A binder to this site on a DUF5753 domain-containing protein from Burkholderia has to cover aromatic and aliphatic side chains while accommodating the charged and polar groups among them, across a surface of helices, strands and loops.

Target sequence: MNSSRQEGARVMRNQLIERSANLISGNNSDALGVALREFFPGLKHAFVINWIPDQSEDIYWVLVDPTSIAQIEIARGEDAKFYLPKLQMVELASYQNKRHSRDVREKLAMALELIKSLP

Starting antibody Fv: VH: EVQLVESGAEVKKPGSSVKVSCKASGDTSKYYTISWVRQAPGQGLEWMGGILPRFGAANYAQKFQGRVTITADESTSTAYMELSSLRSEDTAVYYCARDDLNTDKFIGMYAAMDVWGQGTTVTVSS VL: QSALTQPASVSGSLGQSVTISCTGSSSLFGRRLYVSWYQQHPGKAPNLMIYDTDRPSGVSNRFSGSKSGNTASLTISGLQAEDEADYYCSSVTRKRRLVFGGGTKLTVL

Predicted starting complex, target first:
């Protein structure tokens, strides 16, 4: 049994759970959390499976229920005062049909496990 | 091709409530909002609120907070708007309208209503 | 008294261009106004013509949207008789609430 692989999975699991709790908690210092709570009132889980930083914006892919991914684009820095977050909904099956890095595929598999097992 | 079909015209007395339905048919998207927009005779458009049916939470214009209830049943692709304590000023055509969230749009939820119902005339008279 | 200000009416002759303005405050909509435009003929539901500065599929390229600061504009070139309608702008506030402008009646002379 590969203990390094088990430890890596354990760390990833804990990071997904902790980030989801922080995003849901109403902490107003996190722009993604604010946007998620406004788009999805009463959201129970928000597992960030990918994040692409850009010079002017951050793009997040967030598993928000067992079959739905929210693609959320947030302006950076002071531009966040001027630009509303963008939302596009992506069907899970469509997302899975695209090429992804190993890290993204592993995060998605773990997030799917979590969202089905947690209350 | 997506269509929104609303329930039929209503004649109501002051103080009563009305509930209008909006059924989506021909739907190829699972992620859309339904907004309710009314128009009194000779007047402009007025957004009342909207809902994202998959997630079940509604958002309301401040003017209607407390009088309007918007719900949806995802299994039947139907949204509902209920307006209580009706007055003569509530006489209007009530539209439902869809914003498709599967498209890459800059301006966010409710903002690009590309499919509209035929409108439901509600008349409030004594 | 709408939070989005439109002129009550505009007019133009067949073949000319007209522009309809829509102005919102930065306190309510942010410093850059993002506006959708709807055309409504009498007795009909509204029809989406422009979202921000983009044209939906099937809308004539005679319709264009532009913006500068807290003002958005709908320009209709090559006016035709069927362009005579009411035009509404709309925008989403910082609190995720949609607001319509008061509407503009376009008369084609």
């Amino acid at each position: 049994m590969n203990s390094s692989r088990q430890e890596g999975a354990r760390v990833m699991r804990n990071q997904l759970i902790e980030r989801s709790a922080n995003l849901i908690s109403g902490n107003n210092s996190d722009a993604l959390g604010v946007a998620l709570r406004e788009f999805f009132p009463g959201l129970k889980h928000a597992f960030v499976i990918n994040w692409i930083p850009d010079q002017s914006e951050d793009i997040y892919w967030v598993l928000v229920d067992p079959t739905s991914i929210a693609q959320i684009e947030i302006a950076r820095g002071e531009d966040a005062k001027f630009y509303l977050p963008k939302l596009q909904m992506v069907e899970l099956a469509s997302y899975q049909n695209k090429r992804h890095s190993r890290d993204v595929r592993e995060k998605l598999a773990m997030a799917l496990e979590l969202i089905k097992s947690l209350p | 091709e997506v269509q929104l079909v609303e329930s039929g015209a209503e004649v109501k007395k002051p103080g009563s409530s009305v509930k209008v339905s909006c059924k989506a048919s021909g739907d190829t998207s699972k992620y859309y909002t339904i907004s309710w927009v009314r128009q009194a005779p000779g007047q402009g458009l007025e957004w009342m609120g909207g809902i994202l049916p998959r997630f079940g939470a509604a958002n309301y214009a401040q003017k209607f907070q407390g009088r309007v209830t918007i719900t949806a049943d995802e299994s039947t692709s139907t949204a509902y708007m209920e307006l209580s304590s009706l007055r003569s000023e509530d006489t209007a055509v009530y539209y439902c309208a869809r914003d498709d969230l599967n498209t890459d749009k800059f301006i966010g939820m409710y903002a690009a209503m590309d499919v509209w119902g035929q409108g439901t005339t509600v008349t409030v008279s004594s | 008294q709408s939070a989005l200000t439109q002129p009550a009416s505009v007019s133009g002759s067949l073949g000319q261009s007209v522009t309809i303005s829509c102005t919102g405050s930065s306190s309510l909509f942010g410093r850059r106004l993002y506006v959708s435009w709807y055309q409504q003929h009498p007795g009909k539901a509204p029809n989406l013509m422009i979202y921000d500065t983009d044209r939906p599929s099937g809308v004539s390229n005679r319709f264009s949207g532009s913006k500068s600061g807290n003002t958005a504009s709908l320009t209709i070139s090559g006016l035709q008789a069927e362009d005579e309608a009411d035009y509404y702008c709309s925008s989403v506030t910082r609190k995720r609430r949609l607001v319509f402008g008061g509407g503009t009646k376009l008369t084609v002379l």

All structures and effects on binding came from computational prediction, not laboratory measurement. Numbering is sequential along each chain. Binder residues are marked HC (heavy chain) or LC (light chain), and unmarked residues belong to the target. Each variant was compared with the parent, the best design up to that point, and its changes were carried forward only where stated.

## Variant 1: HC G108L

HC G108L, in CDR-H3, was predicted to favor binding strongly. Glycine had made no stable contact, whereas leucine lay against L84 and K86. HC L101 also gained contact with L87, and HC F106 with Q71 and I72. The leucine probably covered vacant nonpolar surface and steadied the loop. This variant became the parent.

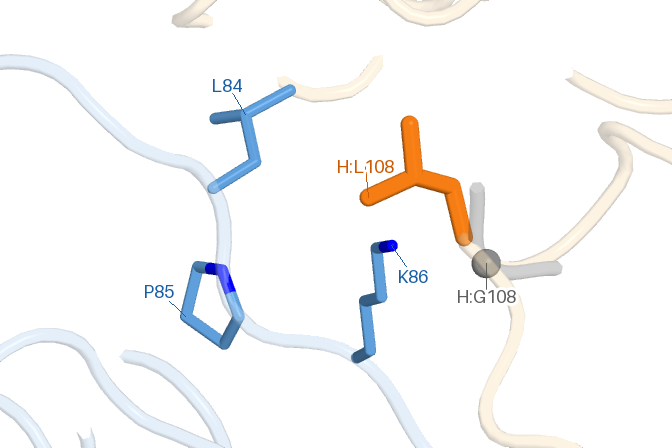
HC G108L beside L84, P85 and K86, with the old side chain gray, the new one orange and target residues blue. Only one of the repeated predictions is pictured each time, with dashes for its possible hydrogen bonds; the description keeps to bonds found in a majority of the models.

## Variant 2: HC F106P

Set against the parent, HC F106P was indistinguishable in predicted binding. Proline kept this CDR-H3 position's contacts with Q71, E73, K86, L87 and Q88 but lost I59 and I72. Its rigidity may have offset the shorter reach.

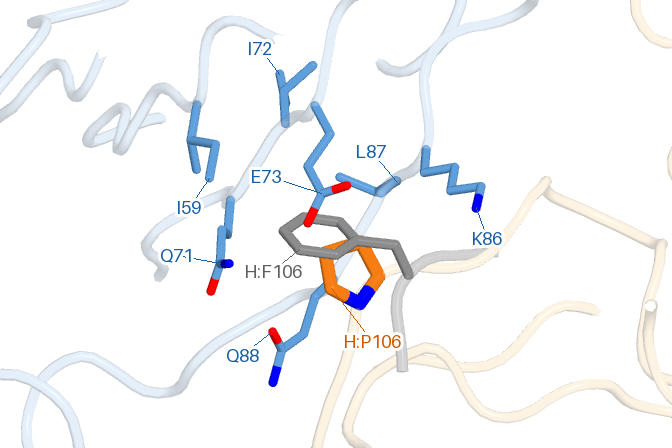
HC F106P with I59, Q71 to E73 and K86 to Q88.

## Variant 3: HC L101F

HC L101F was predicted to be detrimental to binding. Both residues touched L87 and M89 and formed a backbone-to-backbone hydrogen bond with M89, so the contacts did not explain the preference for leucine in this part of CDR-H3.

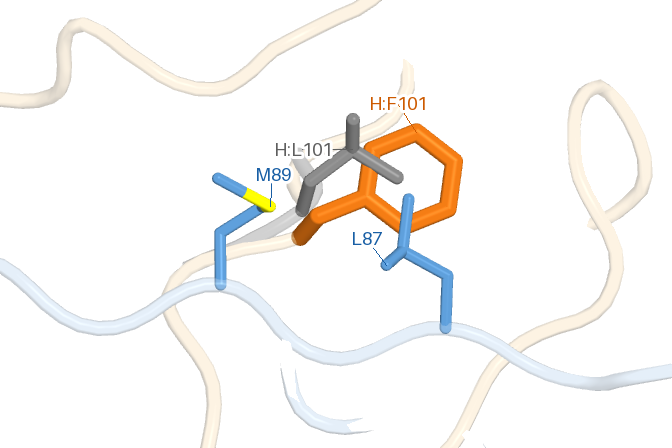
HC L101F beside L87 and M89.

## Variant 4: HC K105L and HC I107V

Given HC K105L and HC I107V in CDR-H3, the model expected diminished binding. HC 105 still only grazed L87 and Q88, and HC 107 kept its backbone hydrogen bond to L87. HC L101 lost contact with L87, but that also occurred harmlessly in variant 2. Neither change could be blamed individually.

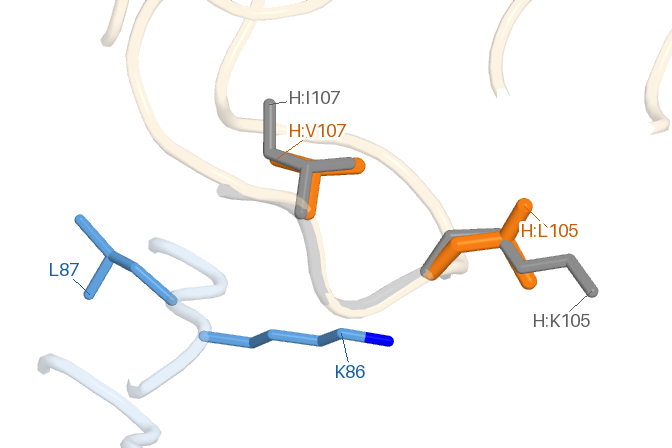
HC K105L and HC I107V near K86 and L87.

## Variant 5: LC R32F and LC R94L

Together, LC R32F in CDR-L1 and LC R94L in CDR-L3 had a neutral influence on predicted binding. Phenylalanine rested on Y83 as arginine had, while LC 94 exchanged a hydrogen bond to the K81 backbone for packing against F82 and L84. Gains and losses may have balanced.

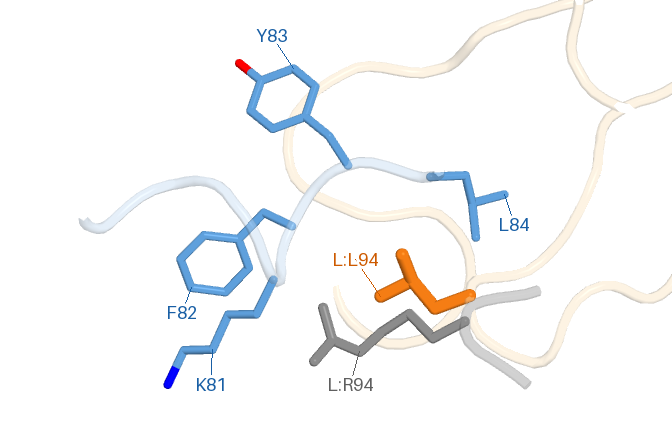
LC R94L beside K81, F82, Y83 and L84.

## Variant 6: LC G30A

The LC G30A variant matched the parent in modelled binding. Alanine in CDR-L1 settled against F82, which glycine had only brushed, and LC R32 gained a hydrogen bond to Y83. These additions were apparently too small to matter here.

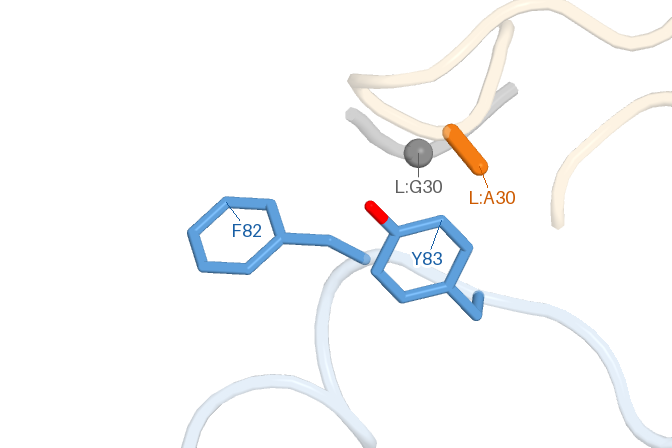
LC G30A beside F82 and Y83.

## Variant 7: HC Y31N

Applied to CDR-H1, HC Y31N was predicted to harm binding. Tyrosine had hydrogen-bonded to S68 and the T67 backbone while lying across S68, M89, V90 and E91. Asparagine retained only the S68 bond and the M89 contact, suggesting that a short polar group could not replace the ring's reach and area.

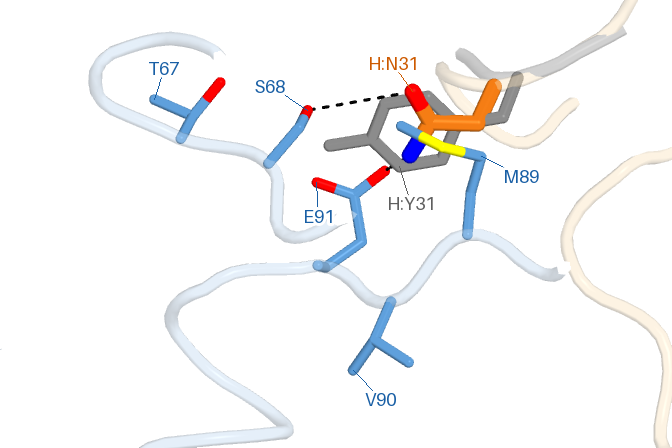
HC Y31N with T67, S68 and M89 to E91.

## Variant 8: LC T93P

With LC T93P, binding was expected to be unaltered. Either residue at this CDR-L3 position scarcely reached L84. Nearby contacts shifted, perhaps compensating for one another: LC R97 gained a salt bridge to E38, while LC R96 lost its packing against E38 and P85.

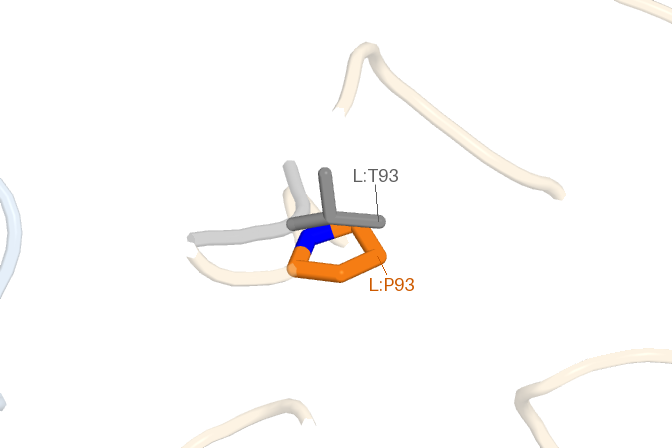
LC T93P, with no target residue near enough to be drawn.

## Variant 9: LC R96V

LC R96V, in CDR-L3, was predicted to favor binding. In the parent, arginine lay against E38 and P85 without a salt bridge. Valine contacted E38 and F39, and LC K95 formed a salt bridge with E38. A compact nonpolar group probably suited the F39 ring better, while a neighbor could pair with the acid. This variant became the parent.

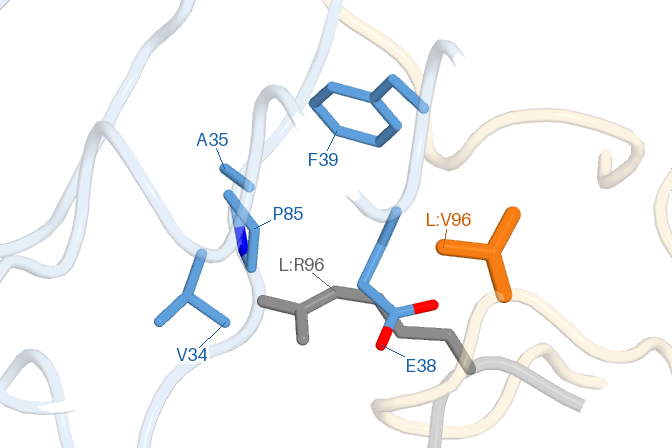
LC R96V with V34, A35, E38, F39 and P85.

## Variant 10: LC R94Q

The LC R94Q variant could not be distinguished from the parent in computed binding. Glutamine preserved the hydrogen bond to the K81 backbone and the L84 contact, although the F82 contact and the salt bridge from LC K95 to E38 disappeared. A charge at LC 94 seemed dispensable.

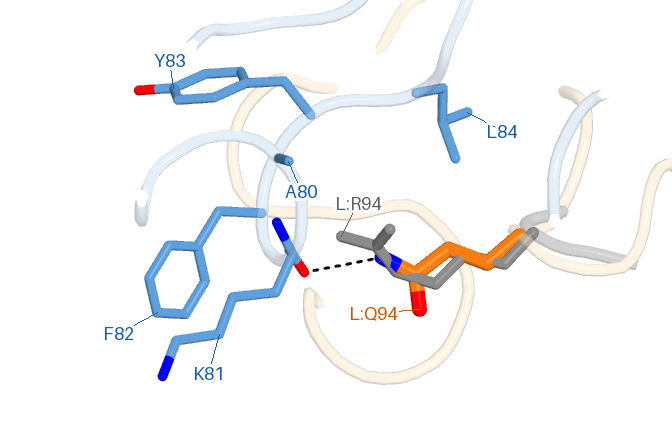
LC R94Q beside A80 to L84.

## Variant 11: HC D104E

HC D104E was predicted to be neutral for binding. This CDR-H3 position, previously in marginal contact with Q88, gained a backbone hydrogen bond to it, as did HC K105, while HC T103 lost one. The loop appeared mainly to redistribute its bonds around the same partner.

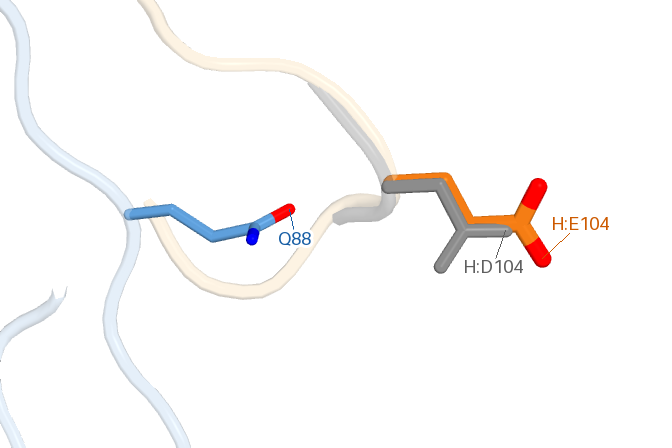
HC D104E beside Q88.

## Variant 12: HC F106P and LC G30A

Given HC F106P and LC G30A together, the model expected improved binding. Proline again gave up I59 and I72 but kept the other contacts. Where glycine had skimmed F82, alanine now met F82, Y83 and L84, and the backbone hydrogen bond of LC R31 moved from F82 to K81. Each change had been neutral alone, before LC R96V was present, so the gain may have depended on their combination or on that background. Both were carried into the new parent.

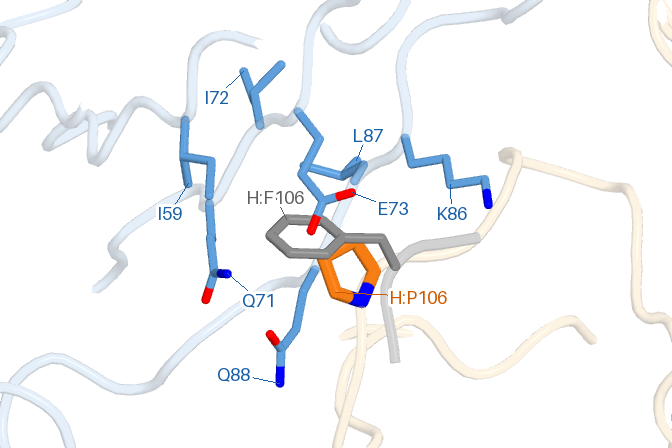
HC F106P among I59, Q71 to E73 and K86 to Q88.

## Variant 13: HC A58W

HC A58W, in CDR-H2, was predicted to disfavor binding. Tryptophan, like alanine, hardly met P41. Meanwhile HC N59 lost its hydrogen bond to the E38 backbone, and LC V96 lost contact with F39. The bulky ring probably disturbed its surroundings without adding useful packing of its own.

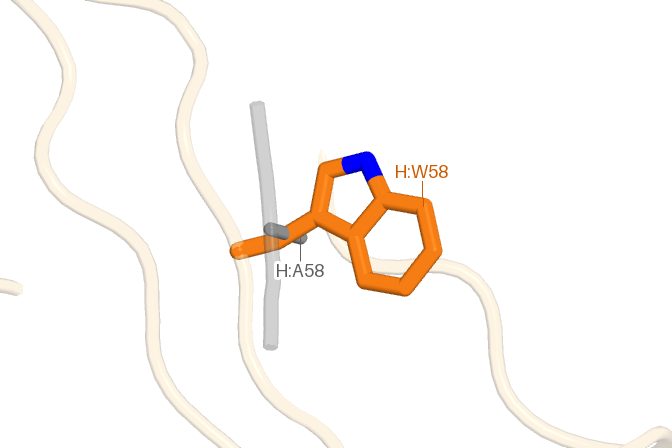
HC A58W, with no target residue close enough to show.

## Variant 14: HC P106N and LC A30W

The variant combining HC P106N and LC A30W was far inferior to the parent in predicted binding. Asparagine hydrogen-bonded to E73 but kept only K86 of proline's packing partners. Tryptophan lost F82 and reached P85, while LC R31 lost its backbone bond to K81 and LC Y34 its contact with Y83. Reduced packing in CDR-H3 and crowding in CDR-L1 were both plausible causes, and could not be separated.

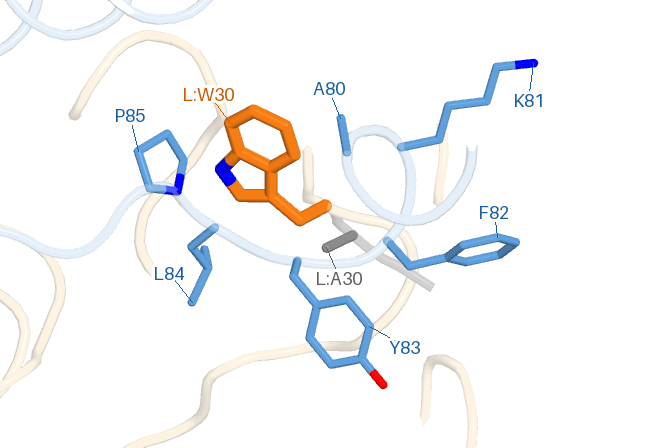
LC A30W beside A80 to P85.

## Variant 15: HC R54L and HC F55Y

Applied to CDR-H2, HC R54L with HC F55Y was predicted to be detrimental to binding. Leucine forfeited arginine's salt bridge to D65 and hydrogen bond to T67. Tyrosine kept F40 and reached L43, but left V64, D65 and M89. The missing charge pair, the altered ring packing or both could have been responsible.

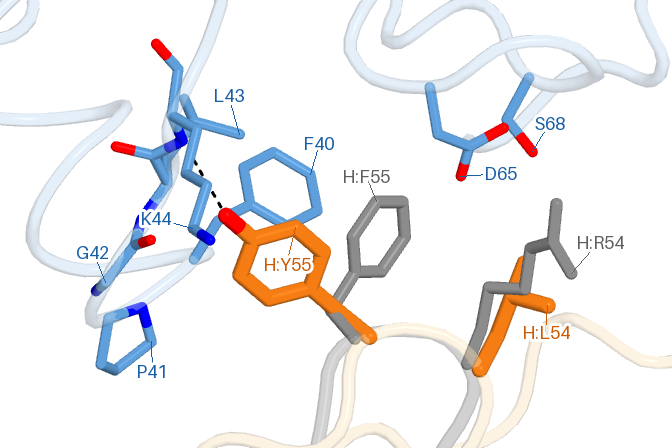
HC R54L and HC F55Y with F40 to K44, D65 and S68.

## Variant 16: HC P106I

With HC P106I, binding was expected to diminish. Isoleucine kept all of proline's partners and added I72, so lost contacts were not the explanation. Proline may have held a favorable loop shape in this background, although it had shown no advantage over phenylalanine in variant 2.

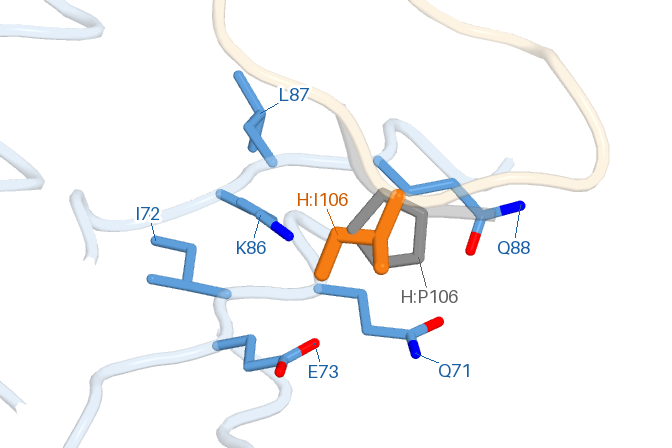
HC P106I with Q71 to E73 and K86 to Q88.

## Variant 17: LC Y51L

The framework change LC Y51L had a neutral influence on predicted binding. Neither residue contacted the target consistently. HC L108 lost contact with K86, and LC Y34 with Y83 and L84, apparently at little cost.

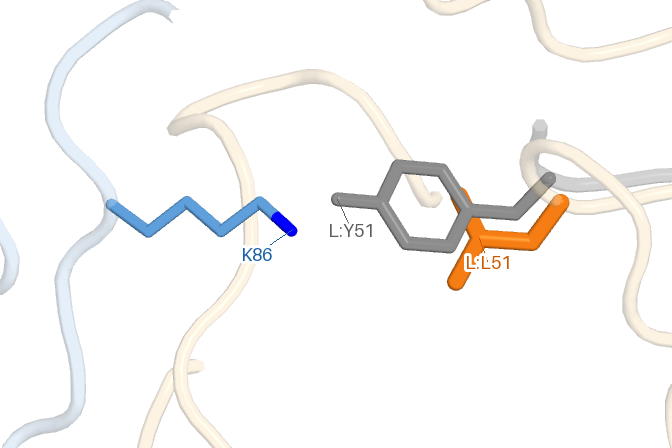
LC Y51L with K86.

## The resulting design

The best design was variant 12, which carried HC F106P, HC G108L, LC G30A and LC R96V. It was predicted to bind far better than the starting Fv, and its interface was modelled with confidence.

Final sequences: VH: EVQLVESGAEVKKPGSSVKVSCKASGDTSKYYTISWVRQAPGQGLEWMGGILPRFGAANYAQKFQGRVTITADESTSTAYMELSSLRSEDTAVYYCARDDLNTDKPILMYAAMDVWGQGTTVTVSS VL: QSALTQPASVSGSLGQSVTISCTGSSSLFARRLYVSWYQQHPGKAPNLMIYDTDRPSGVSNRFSGSKSGNTASLTISGLQAEDEADYYCSSVTRKVRLVFGGGTKLTVL

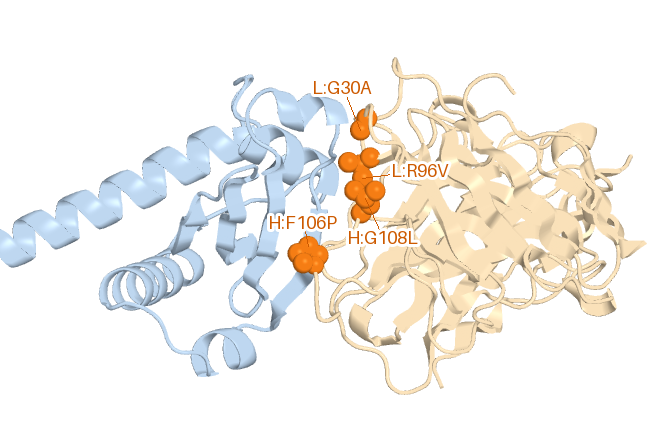
The whole final complex, with the target pale blue, the binder pale orange and side chains that differ from the start as orange spheres.

The predictions favored a CDR-H3 that bonded backbone to backbone with the target strand, through HC L101 to M89 and HC I107 to L87, and placed a leucine at HC 108 over L84 and K86. Leucine was preferred to phenylalanine at HC 101, and proline to isoleucine at HC 106. Tyrosine at HC 31 supplied both hydrogen bonds and broad packing. HC R54 against D65 and HC F55 against F40, V64 and M89 were best retained, though tested only as a pair.

On the light chain, the predictions favored compact nonpolar residues: valine at LC 96 against F39, with a basic neighbor for E38, and alanine at LC 30 against F82 to L84, in company with HC P106. LC 32, LC 51, LC 93, LC 94 and HC 104 tolerated the replacements tried. The changes to avoid were a short polar residue at HC 31, tryptophan at HC 58, HC K105L with HC I107V and, above all, asparagine at HC 106 combined with tryptophan at LC 30.